# Tuning an antibody Fv against an S4 domain protein

The target was an RNA-binding S4 domain-containing protein from Actinomycetaceae.

Target sequence: MDLPEIEVSLPIKLGQFVKLASLAESGAQARELIQDGCIKVNGEEETRRGYQLSAGDVVELDVPGTRLAVRVAAL

Starting Fv, with each chain numbered sequentially: VH: QVQLQESGGDLVKPGGSLRLSCAASGFDVRYNDMNWVRQAPGKGLEWLSSIGGHTGDTNYADSVKGRFTISRDNAKNSLYLQMNSLRAEDTAVYYCARDDPGSGSVFTFEYWGQGTLVTVSS VL: QSALTQPPSASGSPGQSVTISCTGTSSNIGGYDGVSWYQQHPGKAPKLMIYEVSKRPSGVPDRFSGSKSGNTASLTVSGLQAEDEADYFCSSEADSDALVFGGGTKLTVL

All structures and changes in binding described here were predicted by computation, and none was checked by measurement.

## The heavy-chain loops

The first candidate changed heavy-chain D to Y at position 57 and D to E at position 99. These aspartates had formed salt bridges with target K19 and K13, respectively. The pair was predicted to weaken binding sharply. No reliable pose emerged, though tyrosine's lack of a charge to match K19 may have mattered.

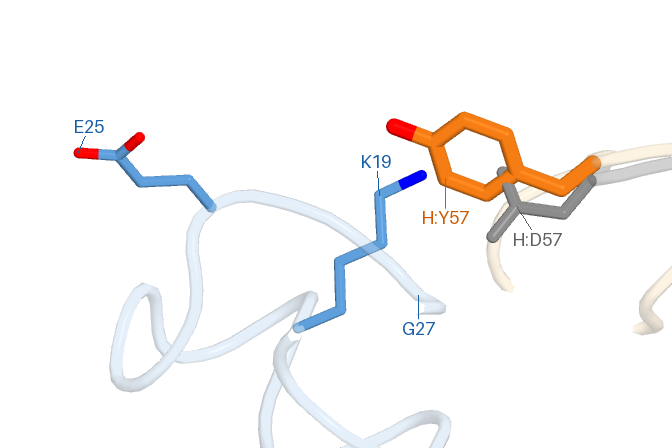
Heavy-chain D57Y overlaid on the earlier pose near target K19, E25 and G27, with the old side chain gray, the new one orange and target residues blue. Only one of the repeated predictions is pictured each time, with dashes for its possible hydrogen bonds; a bond that most other predictions lack is treated as absent in the text.

Next came heavy-chain Y to R at position 31 and G to P at position 104. Y31 had rested against target S9, while G104 grazed target R48, G50 and Y51. This was computed to be very unfavorable. The pose was uncertain, but proline may have restricted a loop that needed to bend.

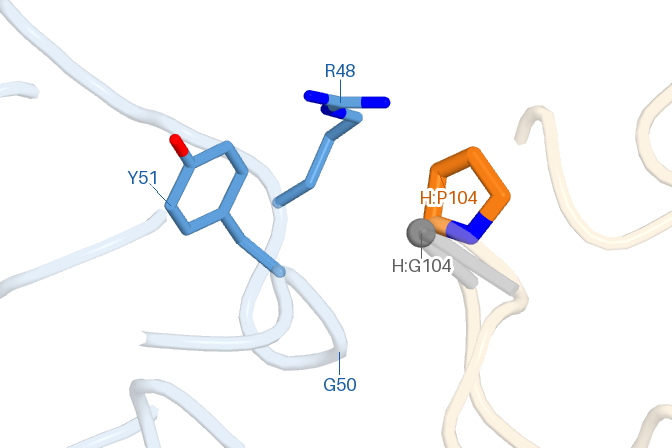
Heavy-chain G104P overlaid on the earlier pose beside target R48, G50 and Y51.

Another candidate took heavy-chain G to P at position 53 and S to I at position 103. The G53 backbone had hydrogen-bonded to target Q16, and S103 brushed target G50. Binding was predicted to weaken greatly, with no dependable pose. Proline, which lacks a backbone NH, could have disturbed the fit at Q16.

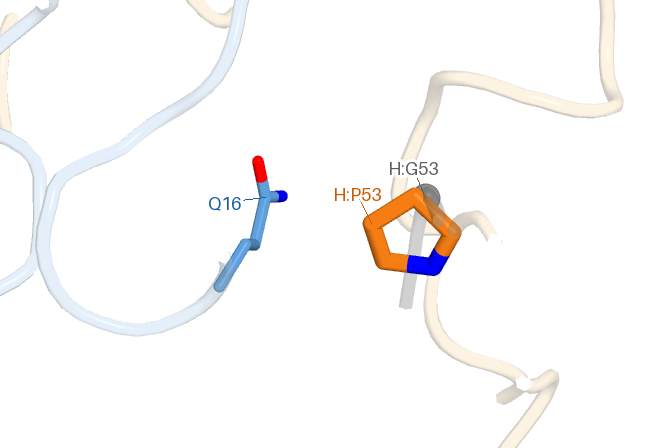
Heavy-chain G53P beside target Q16.

Heavy-chain H to Y at position 54 came with T to V at position 108. H54 had packed against target S9, I12 and L20 and hydrogen-bonded to the target's P11 backbone; T108 had no stable contact. The result was computed to be unfavorable. With the pose unresolved, the cause remained unclear.

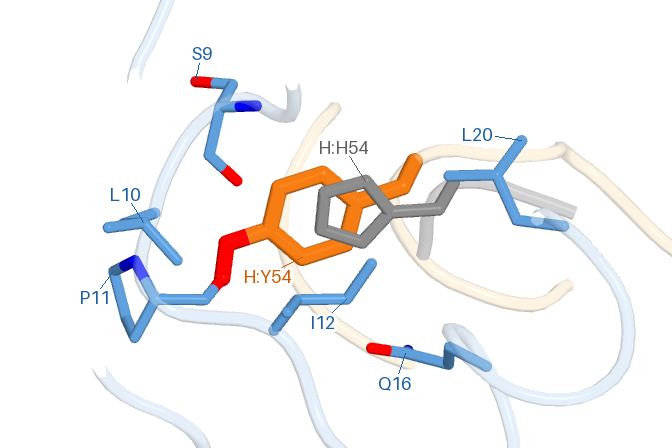
Heavy-chain H54Y among target S9, P11, I12, Q16 and L20.

Heavy-chain S to Y at position 105 was paired with V to Y at position 106. S105 had skimmed target K13 and G50, and V106 lay against target R49. Predicted binding was essentially unchanged. Y105 reached target R48 and Y106 covered K13, R49 and G50, so the rings apparently fitted without net benefit.

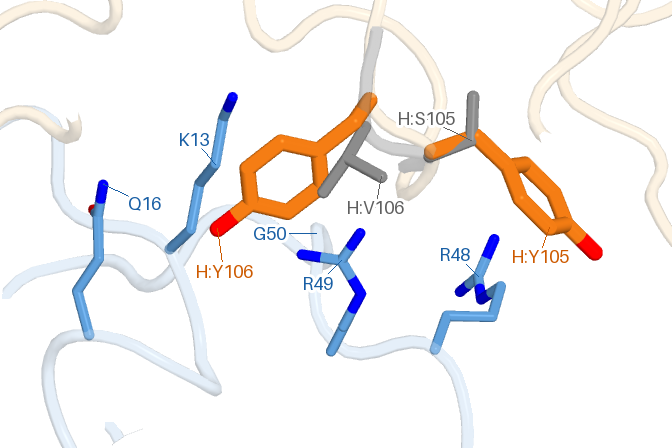
Heavy-chain S105Y and V106Y near target K13, R48, R49 and G50.

The next candidate changed heavy-chain D to L at position 57, the partner of target K19, and F to V at position 107, which had just reached target R49. It was computed to be strongly unfavorable and gave no trustworthy pose. Leucine could not supply the salt bridge, a plausible cost.

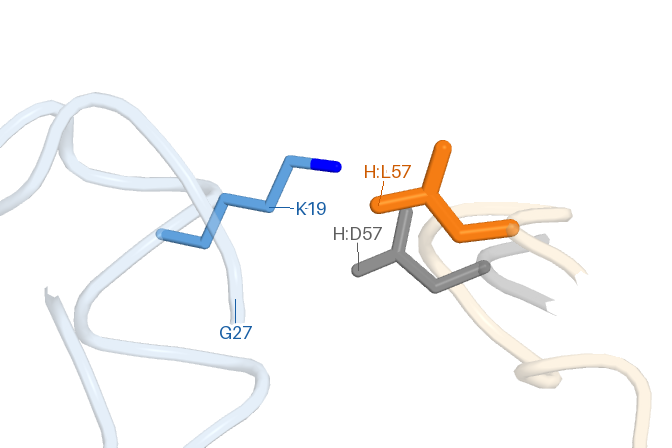
Heavy-chain D57L overlaid on the earlier pose near target K19 and G27.

Heavy-chain N to Y at position 32, which had no consistent contact, accompanied D to N at position 57, opposite target K19. A large loss of binding was predicted, again without a settled pose. Asparagine keeps roughly aspartate's shape, hinting that charge mattered, although Y32 could also have contributed.

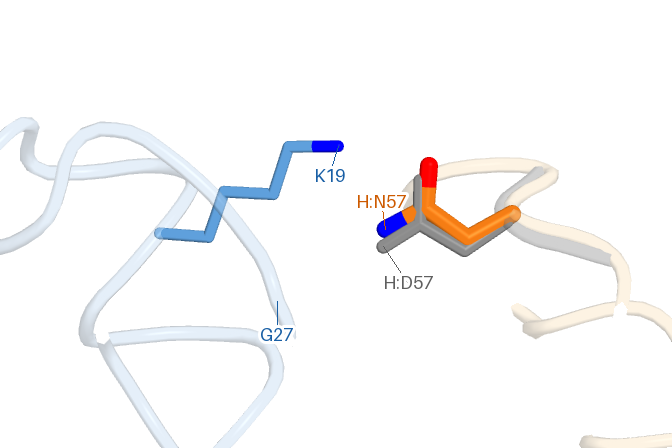
Heavy-chain D57N overlaid on the earlier pose near target K19 and G27.

Then came heavy-chain G to D at position 52 and G to N at position 104. G52 had only brushed target Q16, and G104 target R48, G50 and Y51. The mutations were predicted to strengthen binding greatly, and both were carried forward. D52 hydrogen-bonded to Q16, as heavy-chain H54 now did, while the G53 bond disappeared. N104 packed on Y51 and bonded to the target's Q52 backbone. Short polar side chains probably filled gaps the glycines had left.

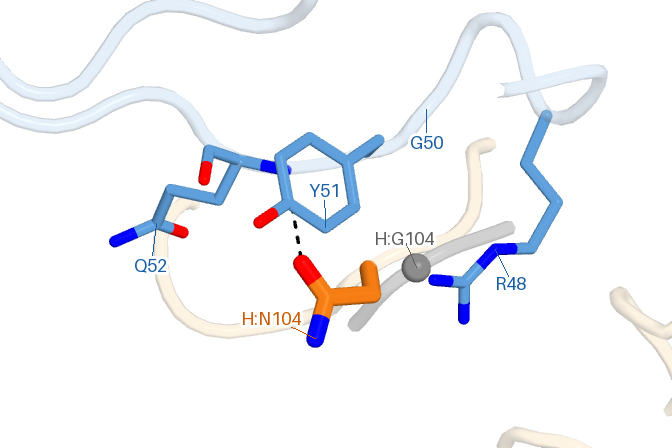
Heavy-chain G104N beside target R48, G50, Y51 and Q52.

## Where both chains meet the target

On this new background, heavy-chain H to N at position 54 joined light-chain Y to D at position 32. H54 had bonded to target S9, P11 and Q16 and packed against I12 and L20; Y32 had bonded to target Q35. The pair was computed to be highly unfavorable. No clear pose formed, perhaps because the shorter side chains fell short of those partners.

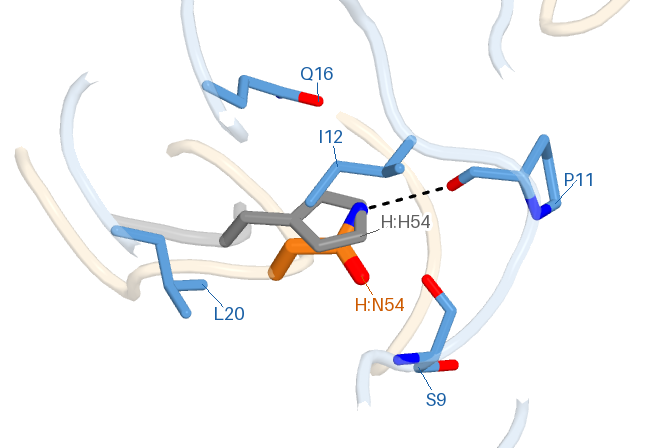
Heavy-chain H54N among target S9, P11, I12, Q16 and L20.

Heavy-chain S to E at position 103 was tried with light-chain D to M at position 33. The S103 backbone had bonded to target K13, and D33 grazed target R48. Predicted binding weakened steeply. The pose was too uncertain to explain why, but an acid near K13 was evidently no guarantee of improvement.

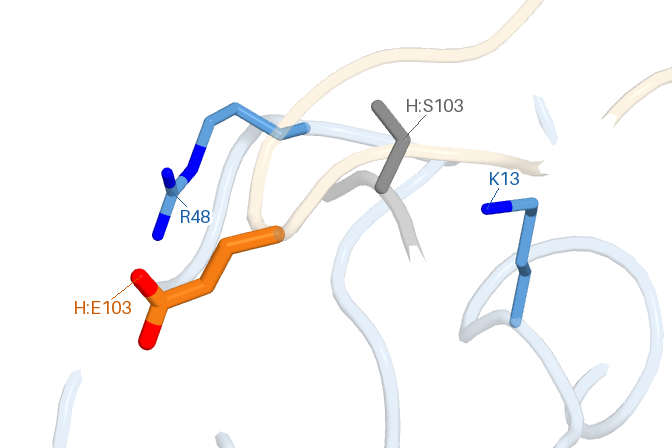
Heavy-chain S103E overlaid on the earlier pose near target K13 and R48.

Heavy-chain D to N at position 57 returned alongside light-chain D to Q at position 97. The former aspartate had paired with target K19, the latter with target R31 and R49. This was computed to be very unfavorable, with no credible pose. Neutral amides may have compensated poorly for the salt bridges.

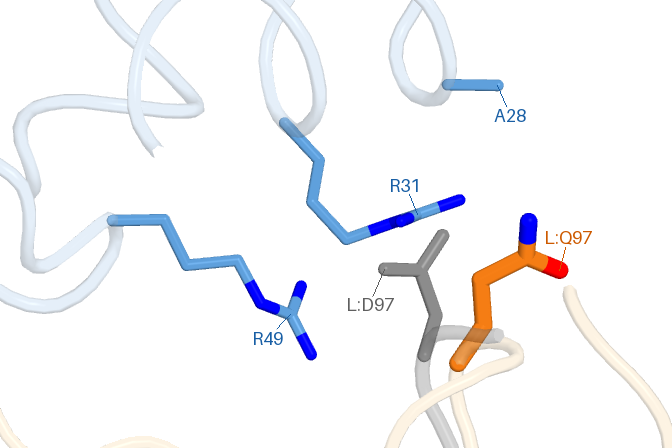
Light-chain D97Q overlaid on the earlier pose near target A28, R31 and R49.

Heavy-chain D to N at position 57, facing target K19, was also combined with heavy-chain G to Y at position 102, which had lightly touched target Q52. Binding was predicted to weaken severely, and the pose was undetermined. Every candidate lacking D57 had fared badly, so the tyrosine was hard to judge.

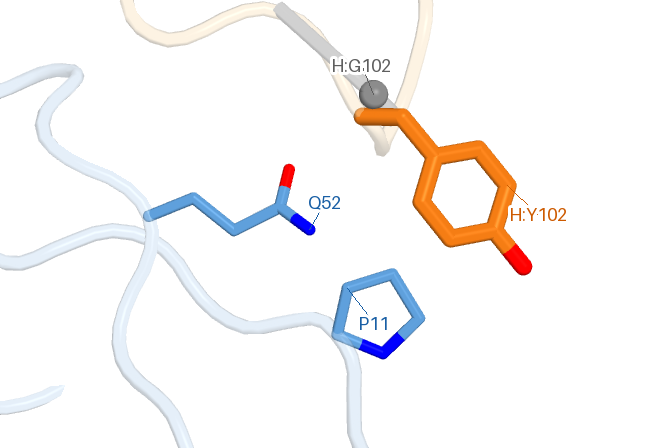
Heavy-chain G102Y overlaid on the earlier pose near target P11 and Q52.

Heavy-chain G to H at position 102 came with light-chain D to N at position 33. The old residues had made glancing contact with target Q52 and R48, respectively. The combination was computed to be favorable and became the best design so far. H102 packed on target P11 and N33 on R48. Heavy-chain D100 and S103 gained hydrogen bonds to target K13, and S105 to target G50, suggesting a better-seated CDR-H3.

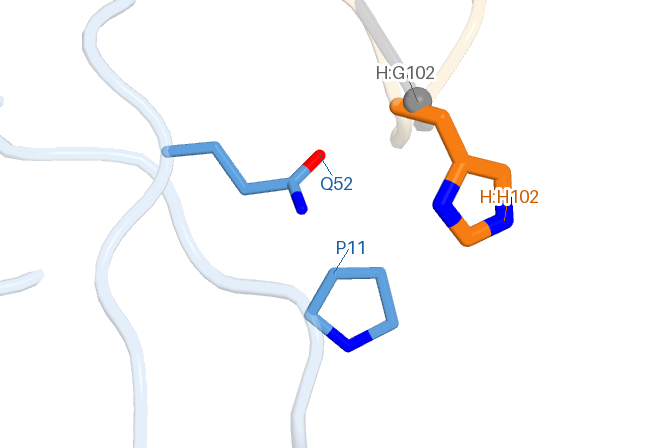
Heavy-chain G102H beside target P11 and Q52.

## The target's arginines and neighboring loops

The next candidate changed light-chain E to Q at position 93 and D to Q at position 97. Both acids had formed salt bridges with target R49, and D97 also with target R31. It was predicted to weaken binding substantially. Q93 kept a hydrogen bond to R49, but Q97 merely skimmed target G27 and A28. Leaving the arginines without these bridges or replacement packing probably hurt.

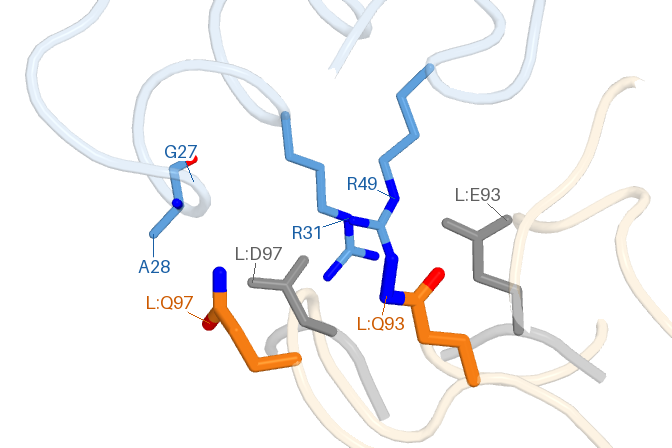
Light-chain E93Q and D97Q near target G27, A28, R31 and R49.

Heavy-chain H to Y at position 54 and S to Y at position 105 were then combined. H54 had bonded to target S9, P11 and Q16, and the S105 backbone to target K13 and G50. The computed effect was strongly unfavorable. Y54 retained packing and the S9 bond but lost those to P11 and Q16; Y105 traded its bonds for packing on target R48. Bulk seemed a poor substitute for these hydrogen bonds.

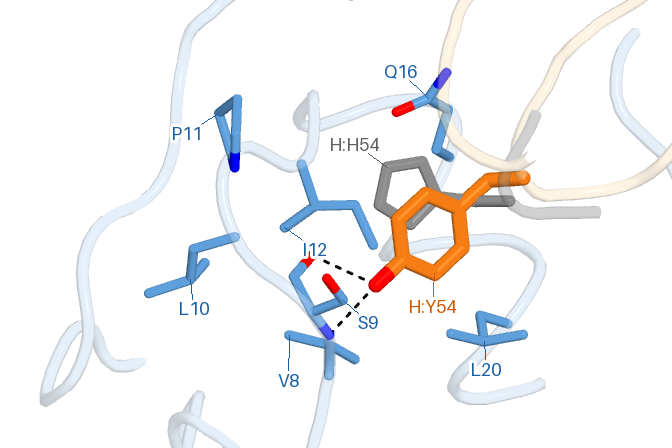
Heavy-chain H54Y among target S9, P11, I12, Q16 and L20.

Heavy-chain F to L at position 109, which had no stable target contact, accompanied light-chain D to M at position 97, the partner of target R31 and R49. Binding was predicted to strengthen, and both mutations were kept. L109 still made no steady contact, while M97 packed against target G27, A28, R31 and R49, and light-chain Y32 gained a bond to R31. Nonpolar packing plausibly repaid the lost charge in a way glutamine had not.

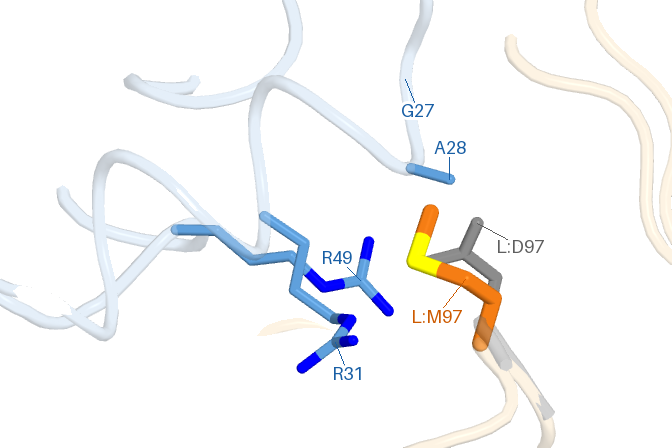
Light-chain D97M beside target G27, A28, R31 and R49.

Heavy-chain N to F at position 104 was paired with light-chain Y to M at position 32. N104 had packed on target Y51 and bonded to the Q52 backbone; Y32 had bonded to target R31 and Q35. This was computed to be unfavorable. F104 packed on Y51 and Q52, while M32 only brushed target T47. Neither side chain could replace the hydrogen bonds, the likely cost.

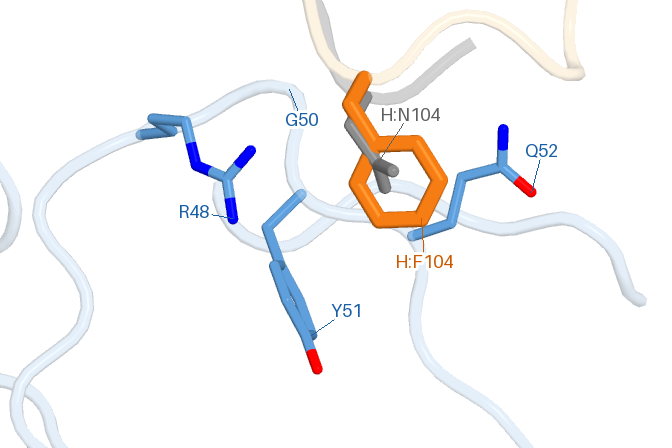
Heavy-chain N104F beside target R48, G50, Y51 and Q52.

## What this target wants from a binder

The best design overall carried heavy-chain G52D, G102H, G104N and F109L with light-chain D33N and D97M. It was predicted to bind far more strongly than the start, with a confidently modelled interface.

Final sequence: VH: QVQLQESGGDLVKPGGSLRLSCAASGFDVRYNDMNWVRQAPGKGLEWLSSIDGHTGDTNYADSVKGRFTISRDNAKNSLYLQMNSLRAEDTAVYYCARDDPHSNSVFTLEYWGQGTLVTVSS VL: QSALTQPPSASGSPGQSVTISCTGTSSNIGGYNGVSWYQQHPGKAPKLMIYEVSKRPSGVPDRFSGSKSGNTASLTVSGLQAEDEADYFCSSEADSMALVFGGGTKLTVL

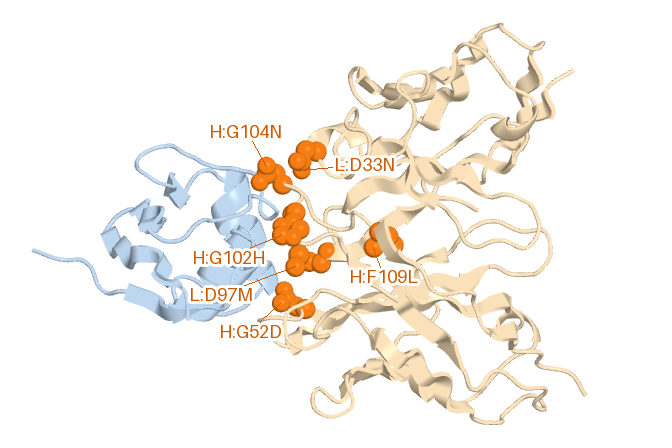
The final complex, with the target pale blue, the binder pale orange and side chains that differ from the start as orange spheres.

Because mutations always came in pairs, individual credit remained an inference. On the heavy chain, the predictions favored an acid at 57 for target K19, with aspartate at 52 and histidine at 54 around target Q16. In CDR-H3 they favored histidine at 102 against target P11, serines at 103 and 105 near target K13, and asparagine at 104 for target Y51 and Q52.

On the light chain, they favored tyrosine at 32 for target R31 and Q35, asparagine at 33 against target R48, and glutamate at 93 for target R49. Methionine suited position 97, lying across target G27, A28 and the neighboring arginines.

The predictions argued against prolines at heavy-chain 53 and 104, against neutralizing heavy-chain D57 or light-chain E93, against glutamine at light-chain 97, and against giving up well-placed hydrogen bonds for larger rings.